Fitting a nanobody to an arginine-rich helical surface

How does a protein grip a surface that is both charged and oily? The site considered here, on a DNA polymerase beta-like N-terminal domain-containing protein from a Dehalococcoidia bacterium, sets a cluster of arginines beside a hydrophobic patch, with acidic residues nearby. Each arginine complicates the choice further, because its charged tip sits on a largely nonpolar stem.

Target sequence: MVSNKEIAELFDSMASLLEIKGDSIFKIRAYRRAARIIEQLPTPLEQAIKDGVNLMSIPGIGKAISNKIEEMVSTGKVATYERLKGELSPRNL

Starting nanobody sequence: QVQLQESGGGLVQAGGSLRLSCAASGSVSGLELTDWDRQAPGKQRELVATILANGNAAYADSVKGRFTISRDNAKNTVYLQMNSLKPEDTAVYYCNALIYLRSGKIYDYWGQGTQVTVSS

Computed backbone of the complex, before any changes:
């Protein structure tokens, strides 16, 4: 069971990792805004997905963000996040 | 309690300049990020520029090289310097910010908009 708080924290963490890397400011912005939107949703995203809700119908949630939400809910991990963590921990390679 | 207020809009001839301000007032401890959007008549709202808390900024292609976004943390204010204005820059300009309150909570705030009109 993945909570909206956990999903929001994921996006905040990805934004923070991208900031450290000096990556795209638009991508950082998108993740920060997504985190704030998700924190304030009245319904759990896991339940919305089970109910067949199109996540892109949520203002501010585009395709890339929607895909990452679905990946987190279905697998408990997001490949983009795991890759970003790996890039900032090179001695573990 | 917390308000965002835009100012600095007006009528200007093509090639001219304007500086917009977006001031956050109330129980504000800081701005996490701030956008300038614009909406022309009959068009969808579009992102013009964004600035992060650390001062890093990005711009829409249509305004790169002409517009500069900046921030003054002491005043909780974000600016949009608009140079080499064109008639197609005519729009209502909105600021939108994620604001940390002194309570520690963060919320999304919008200003009311300021009109920019560029005559040819």
């Amino acid at each position: 069971m993945v909570s909206n708080k956990e999903i929001a924290e994921l996006f905040d963490s990805m934004a923070s990792l991208l900031e450290i890397k000096g990556d795209s400011i638009f991508k950082i912005r998108a993740y920060r805004r997504a985190a704030r939107i998700i924190e304030q949703l009245p319904t759990p995203l896991e339940q919305a997905i089970k109910d067949g809700v199109n996540l892109m119908s949520i203002p501010g949630i585009g395709k890339a963000i929607s895909n990452k939400i679905e990946e987190m809910v279905s697998t408990g991990k997001v490949a983009t996040y795991e890759r970003l963590k790996g890039e900032l921990s090179p001695r573990n390679l | 309690q917390v308000q965002l207020q835009e100012s600095g809009g007006g009528l200007v001839q093509a090639g001219g300049s304007l500086r917009l301000s977006c001031a956050a007032s109330g129980s504000v401890s800081g701005l996490e990020l701030t956008d300038w959007d614009r909406q022309a008549p009959g068009k969808q709202r579009e992102l013009v520029a964004t600035i992060l808390a650390n001062g890093n900024a990005a711009y829409a292609d249509s305004v790169k090289g002409r517009f500069t976004i900046s921030r003054d943390n002491a005043k909780n204010t974000v600016y949009l310097q608009m140079n080499s204005l064109k008639p197609e820059d005519t729009a209502v300009y909105y600021c939108n910010a994620l604001i940390y309150l002194r309570s520690g909570k963060i919320y999304d705030y919008w200003g009311q908009g300021t009109q920019v009109t560029v005559s040819s």

All structures and outcomes here are computed predictions, and none has been tested by experiment. Residues are numbered sequentially along each chain, without an antibody numbering scheme. Each candidate carries replacements in the nanobody and is compared with the parent, the best design up to that point.

A57L+N96D alters two binding loops. The nanobody's Ala57, in CDR2, only grazes target Ile25, while its Asn96, in CDR3, hydrogen bonds to target Arg33, partly through backbone atoms. Does this pair strengthen or weaken the predicted complex?

Result: It weakens it greatly, and no reliable binding arrangement emerges. Aspartate might seem a natural partner for arginine, but it lacks asparagine's hydrogen-bond donor and adds a charge that may be costly to bury. The larger leucine could also be responsible.

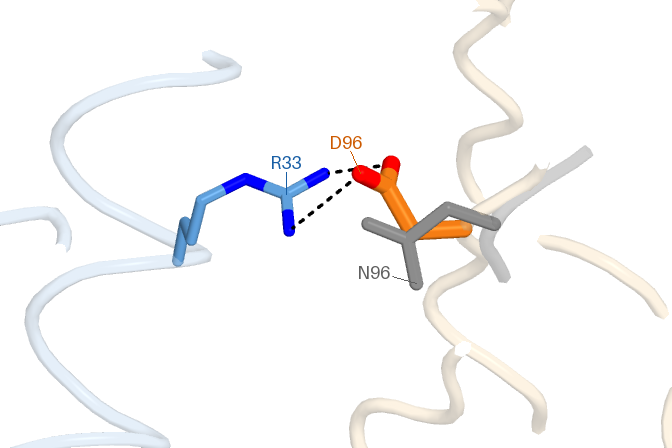
N96D beside target Arg33, with the old side chain gray, the new one orange and target residues blue, as in all the close-ups. These views use one predicted model apiece and draw its polar contacts as dashes; only those that persist from model to model count as bonds in the text.

L98D puts an acid in CDR3, where Leu98 rests against target Arg32, Arg33 and Arg36. Is the predicted effect on affinity positive, negative, or null?

Result: Strongly negative. Asp98 forms salt bridges with Arg33 and Arg36 and still lies against Arg36, but its contact with Arg32 is gone. The nanobody's Glu32 also loses its salt bridge to Arg36 and sits near the like charge of target Glu19. The new ion pairs probably cannot repay the lost nonpolar cover and the disturbed neighbor.

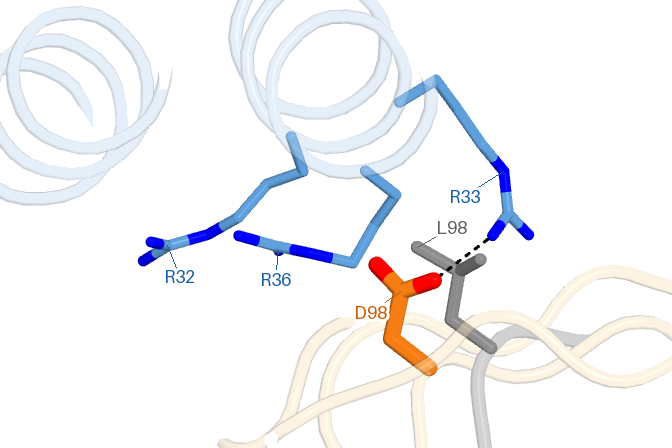
L98D with target Arg32, Arg33 and Arg36.

D35E lengthens an acid in CDR1. Asp35 lies along target Arg29 and forms salt bridges with Arg29 and Arg33. Does the replacement reduce predicted binding?

Result: Yes, sharply, leaving no dependable model of the complex. The charge is unchanged, so geometry is the likely cause: an extra methylene may carry the carboxylate past the spot where it meets the arginines.

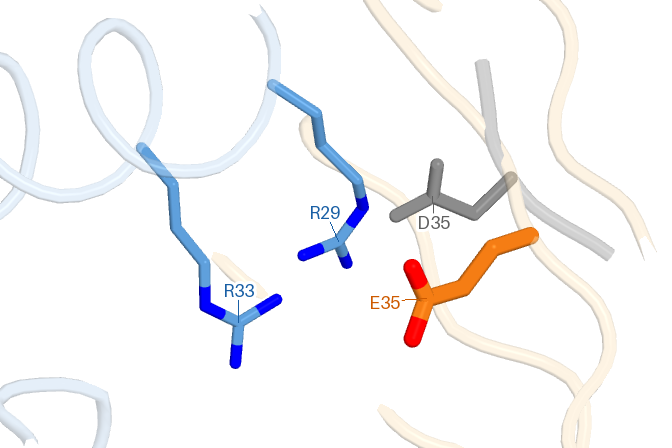
D35E with target Arg29 and Arg33.

D35F exchanges the same aspartate, the partner of target Arg29 and Arg33, for an aromatic ring. Is the modelled complex stronger or weaker?

Result: Much weaker, with no settled placement on the target. Phenylalanine can stack against arginine, but it is bulky and cannot form a salt bridge. Taken with the glutamate result, this suggests a need for both negative charge and short reach.

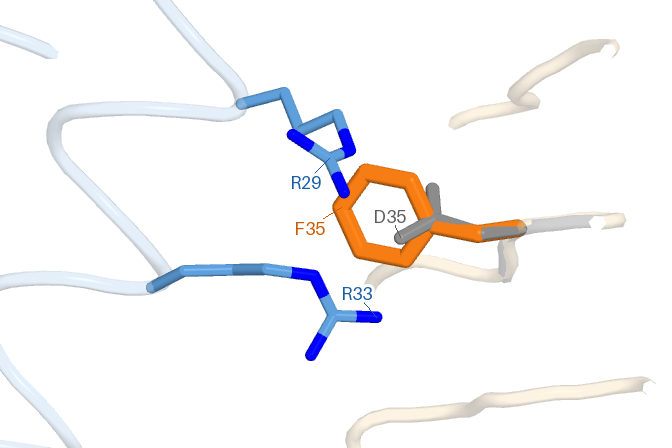
D35F laid onto the parent's pose, with target Arg29 and Arg33.

T50D introduces a charge in CDR2, where Thr50 sits against target Phe26 and Arg29. Is the expected effect on affinity positive, negative, or null?

Result: Negative by a wide margin, and the binding mode becomes uncertain. Although Arg29 offers an opposite charge, threonine's compact shape may matter more here, and a carboxylate would probably have to shed water beside the Phe26 ring.

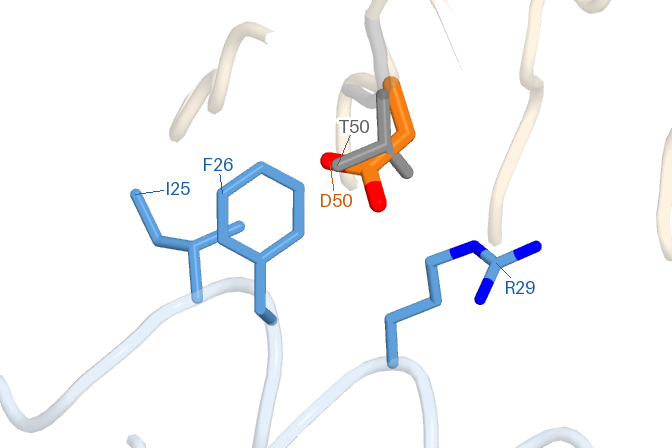
T50D laid onto the parent's pose, with target Ile25, Phe26 and Arg29.

N96G+L98Y shrinks one CDR3 residue and enlarges another. Asn96 hydrogen bonds to target Arg33, and Leu98 leans on target Arg32, Arg33 and Arg36. Does predicted binding fall?

Result: Yes, steeply, and the nanobody has no convincing position on the target. Glycine removes a polar side chain and may loosen the loop, while tyrosine may crowd the arginines. Their separate effects cannot be told apart.

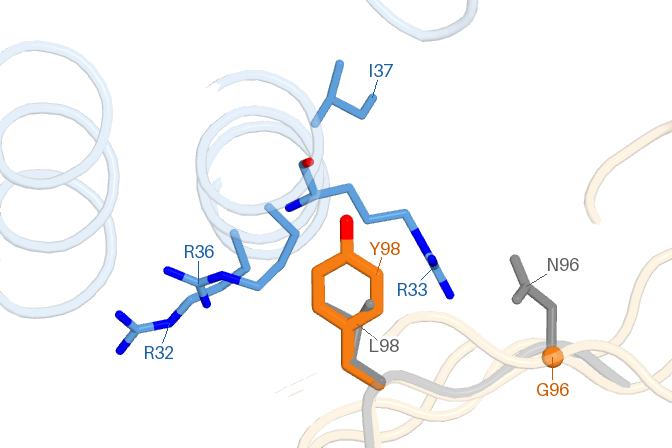
N96G+L98Y laid onto the parent's pose, with target Arg32, Arg33, Arg36 and Ile37.

L33K+D108N makes the nanobody more positive. Its Leu33, in CDR1, nestles against target Arg29, Arg32 and Arg33, and its Asp108, in CDR3, forms a salt bridge with Arg33. Does this strengthen or weaken the computed complex?

Result: It weakens it severely, and no trustworthy arrangement remains. Lysine would bring a positive charge among the arginines, while asparagine would give up an ion pair. Either could account for the loss.

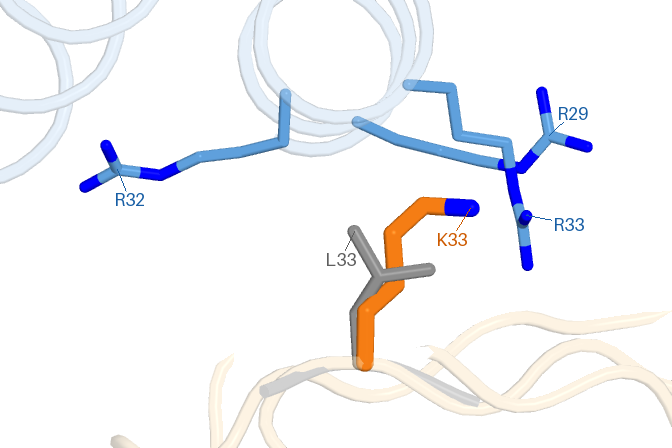
L33K laid onto the parent's pose, with target Arg29, Arg32 and Arg33.

N54S+R102L changes Asn54 in CDR2 and Arg102 in CDR3, neither of which keeps a lasting contact with the target. Is the predicted effect on affinity positive, negative, or null?

Result: Positive, and this candidate becomes the parent. Ser54 hydrogen bonds to target Glu19, a pairing that suits a small hydroxyl donor, while Leu102 makes no persistent contact. The new bond may help, as may removing a positive charge from a nanobody facing arginines, but neither replacement is tested alone.

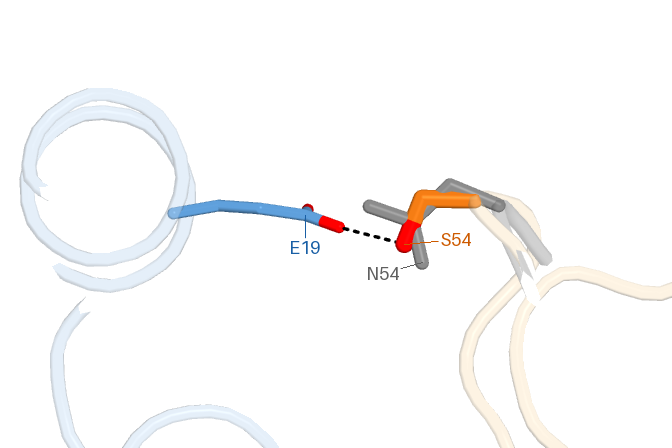
N54S with target Glu19.

T50Q places a longer, neutral side chain where the nanobody's Thr50 meets target Phe26 and Arg29. Does it reduce expected binding?

Result: Yes, heavily, with no well-defined complex. Since glutamine is uncharged, charge alone is unlikely to explain the sensitivity of this position. The space seems to suit threonine's short, branched form.

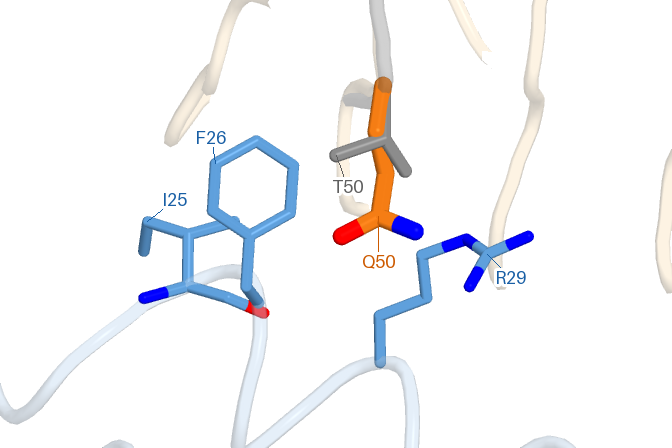
T50Q laid onto the parent's pose, with target Ile25, Phe26 and Arg29.

Y100K swaps an aromatic residue for a basic one in CDR3, where Tyr100 has no regular contact with the target. Is the predicted complex strengthened or weakened?

Result: Strengthened, so Y100K joins N54S and R102L in the new parent. Lys100 has no regular contact either. Elsewhere, the nanobody's Tyr107 comes to rest on target Gln40, and its Leu98 loses touch with target Arg32. A shift in the loop may be responsible, but the contacts do not clearly explain the gain.

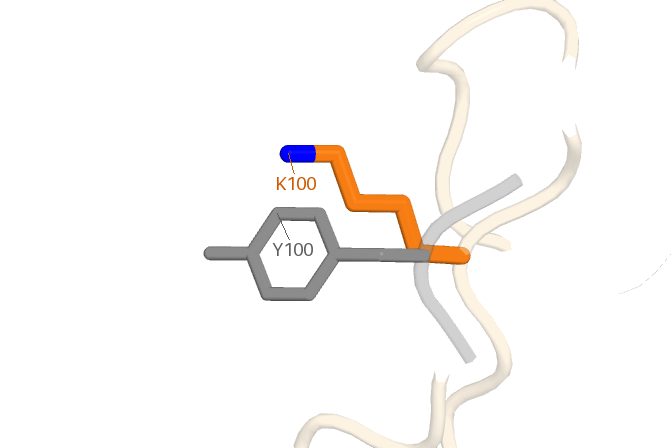
Y100K, with no target residue close enough to be drawn.

E32D+L52I makes two conservative replacements. In CDR1, Glu32 forms a salt bridge with target Arg36 while lying near the like charge of target Asp12. In CDR2, Leu52 touches target Ile25 and Ile28. Is the computed effect on affinity positive, negative, or null?

Result: Strongly negative. Ile52 keeps its hold on Ile25 and Ile28 and also meets target Glu19, but Asp32 has no stable partner. The shorter acid probably cannot reach Arg36, although the altered branching at position 52 may contribute.

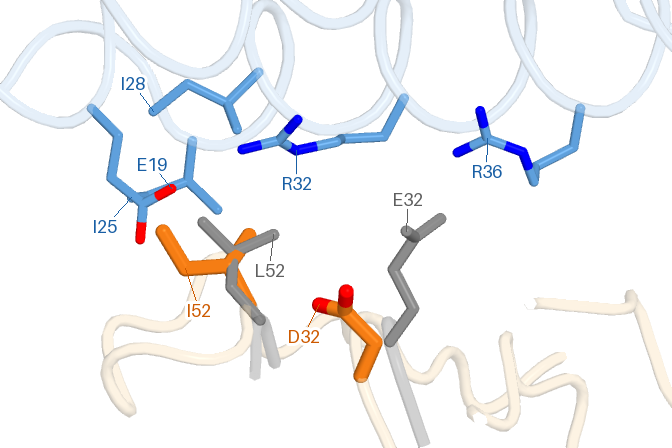
E32D+L52I with target Glu19, Ile25, Ile28, Arg32 and Arg36.

L33F+A58Y adds two rings to the nanobody. In the present parent, Leu33 lies against target Arg29 and Arg32, and Ala58, in CDR2, lies against target Ile25 and Phe26. Does the pair reduce predicted binding?

Result: Yes, drastically, and no credible docking is found. Both positions already touch the target with smaller side chains, so crowding at one or both is a plausible cause.

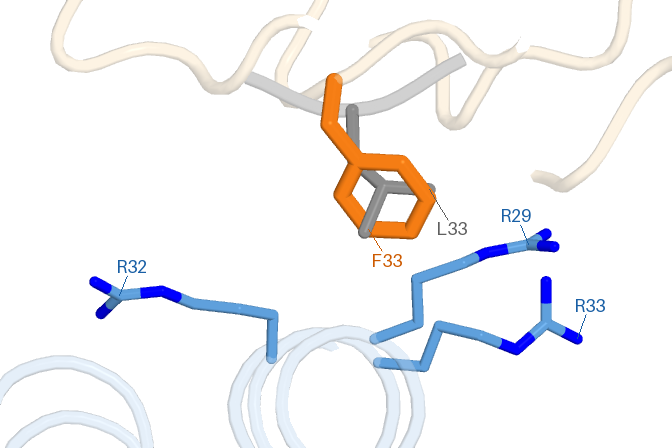
L33F laid out with target Arg29, Arg32 and Arg33.

L98I+Y107R changes two CDR3 residues: Leu98, which covers target Arg33 and Arg36, and Tyr107, which rests on target Gln40. Does it strengthen or weaken the modelled complex?

Result: It weakens it. Ile98 touches Arg32 as well as Arg33 and Arg36, and the nanobody's Glu32 gains a salt bridge with Arg32, but Arg107 only brushes Gln40. Losing the ring, adding positive charge or reshaping position 98 may outweigh the added contacts.

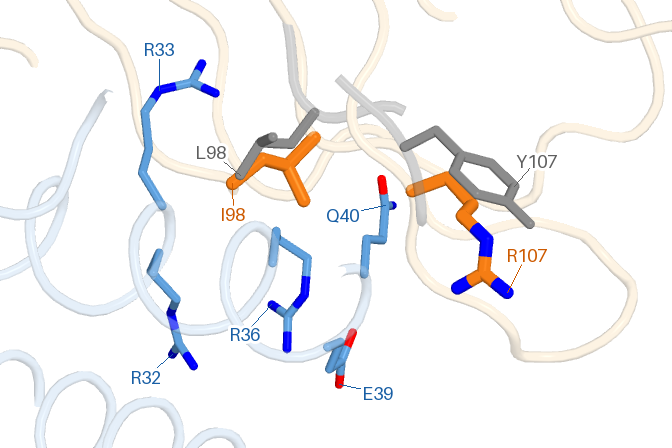
L98I+Y107R with target Arg32, Arg33, Arg36, Glu39 and Gln40.

L33Y puts a ring with a hydroxyl group where the nanobody's Leu33 meets target Arg29 and Arg32. Is the expected effect on affinity positive, negative, or null?

Result: Very negative, with no consistent placement on the target. This time position 33 is changed alone. A modest aliphatic side chain seems to fit among the arginine stems, a reading that also agrees with the candidates carrying lysine or phenylalanine here.

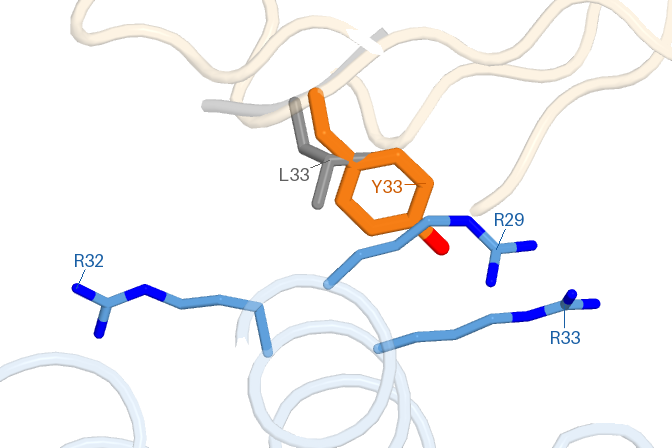
L33Y laid onto the parent's pose, with target Arg29, Arg32 and Arg33.

A57F enlarges the nanobody's Ala57, which has only glancing contact with target Ile25. Does it reduce predicted binding?

Result: No, binding holds at about the same level, and the parent is retained. Phe57 likewise just skims Ile25, so the ring probably points away from the interface. This tolerance of bulk hints, without proving it, that N96D was the more costly half of A57L+N96D.

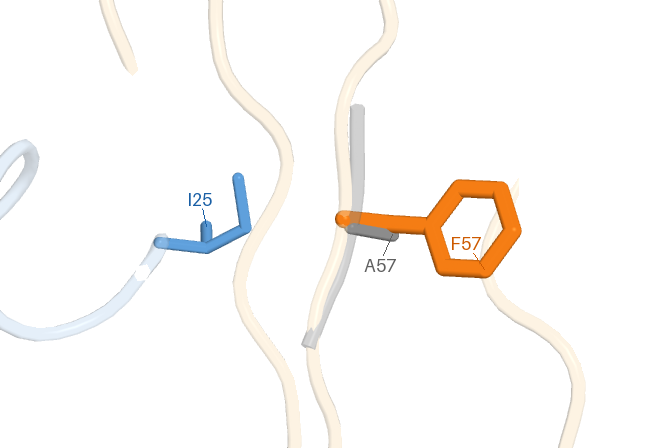
A57F with target Ile25.

T50V+L98F removes a hydroxyl from the nanobody's Thr50, beside target Phe26 and Arg29, and enlarges its Leu98, beside target Arg33 and Arg36. Is the predicted complex stronger or weaker?

Result: Far weaker. Val50 and Phe98 keep the same partners, but other contacts disappear: nanobody Leu33 leaves target Arg32, Asn96 loses its backbone hydrogen bond with target Arg33, and Tyr107 leaves target Gln40. The ring may nudge the loops out of place, or the threonine hydroxyl may have a structural role.

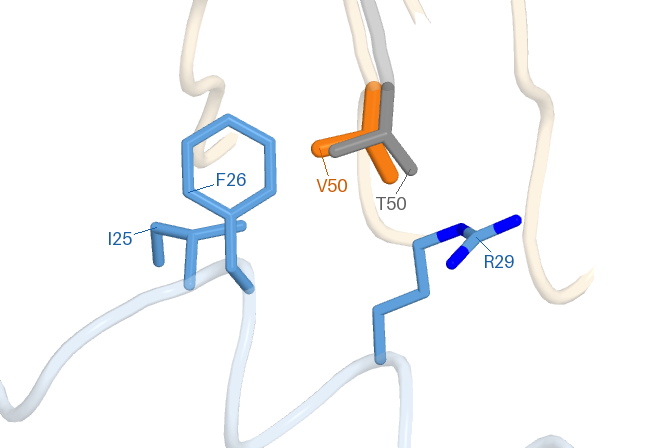
T50V with target Ile25, Phe26 and Arg29.

A58I+Y107A adds bulk in CDR2 and removes it in CDR3. Ala58 contacts target Ile25 and Phe26, and Tyr107 contacts target Gln40. Is the computed effect on affinity positive, negative, or null?

Result: Heavily negative, and the nanobody's position is unresolved. Isoleucine may be too large for the close approach to the hydrophobic patch, while alanine gives up the ring's broad surface. Neither can be singled out.

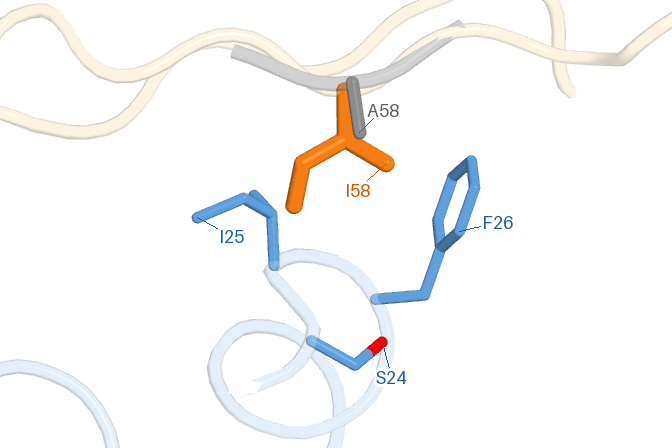
A58I laid onto the parent's pose, with target Ser24, Ile25 and Phe26.

Y107F removes only the hydroxyl from the nanobody's Tyr107, which lies against target Gln40. Does it reduce expected binding?

Result: No, binding is essentially unchanged, and the parent stays. Phe107 rests on Gln40 as tyrosine does, suggesting that the ring supplies this contact and the hydroxyl adds little.

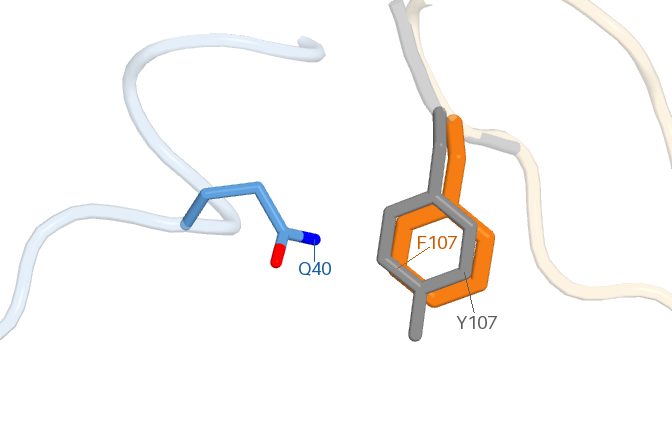
Y107F with target Gln40.

The best design overall carries N54S+Y100K+R102L. It is predicted to bind far better than the starting nanobody, with a confidently modelled interface.

Its sequence: QVQLQESGGGLVQAGGSLRLSCAASGSVSGLELTDWDRQAPGKQRELVATILASGNAAYADSVKGRFTISRDNAKNTVYLQMNSLKPEDTAVYYCNALIKLLSGKIYDYWGQGTQVTVSS

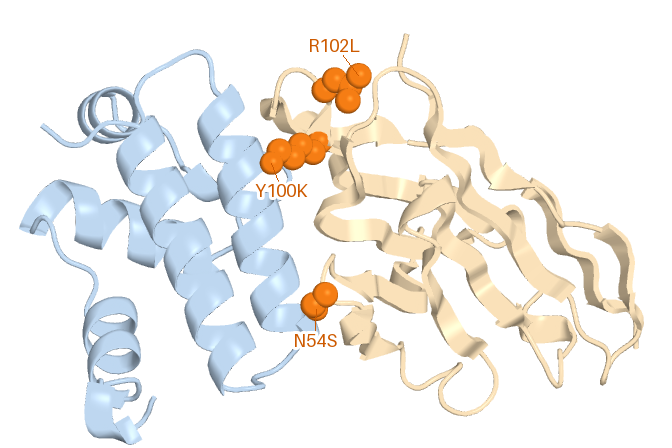
The whole final complex, with the target pale blue, the nanobody pale orange and side chains that differ from the start as orange spheres.

What does this target want from a binder? At its arginine cluster, the predictions favor polar partners of the proper length together with nonpolar cover. The nanobody's short Asp35 pairs with target Arg29 and Arg33, its longer Glu32 reaches Arg36, and its Asp108 and neutral Asn96 also engage Arg33. Leu33, Leu98 and Ile106 lie against the arginines. Asp35, Leu33 and Leu98 have the clearest support, since single replacements at each cause large predicted losses.

Around target Ile25, Phe26 and Ile28, the favored design uses small or aliphatic side chains: framework Leu47, with Thr50, Leu52 and Ala58. Thr50 appears especially particular. At the edges, the nanobody's Ser54 and Asn56 hydrogen bond to target Glu19, and either tyrosine or phenylalanine at position 107 serves against target Gln40.

The predictions argue against adding acids merely because arginines are close, changing the length of acids that are already paired, or forcing bulk into positions that already fit. They favor preserving this core and exploring its margins, since the gains here come from replacing residues that had no lasting contact with the target.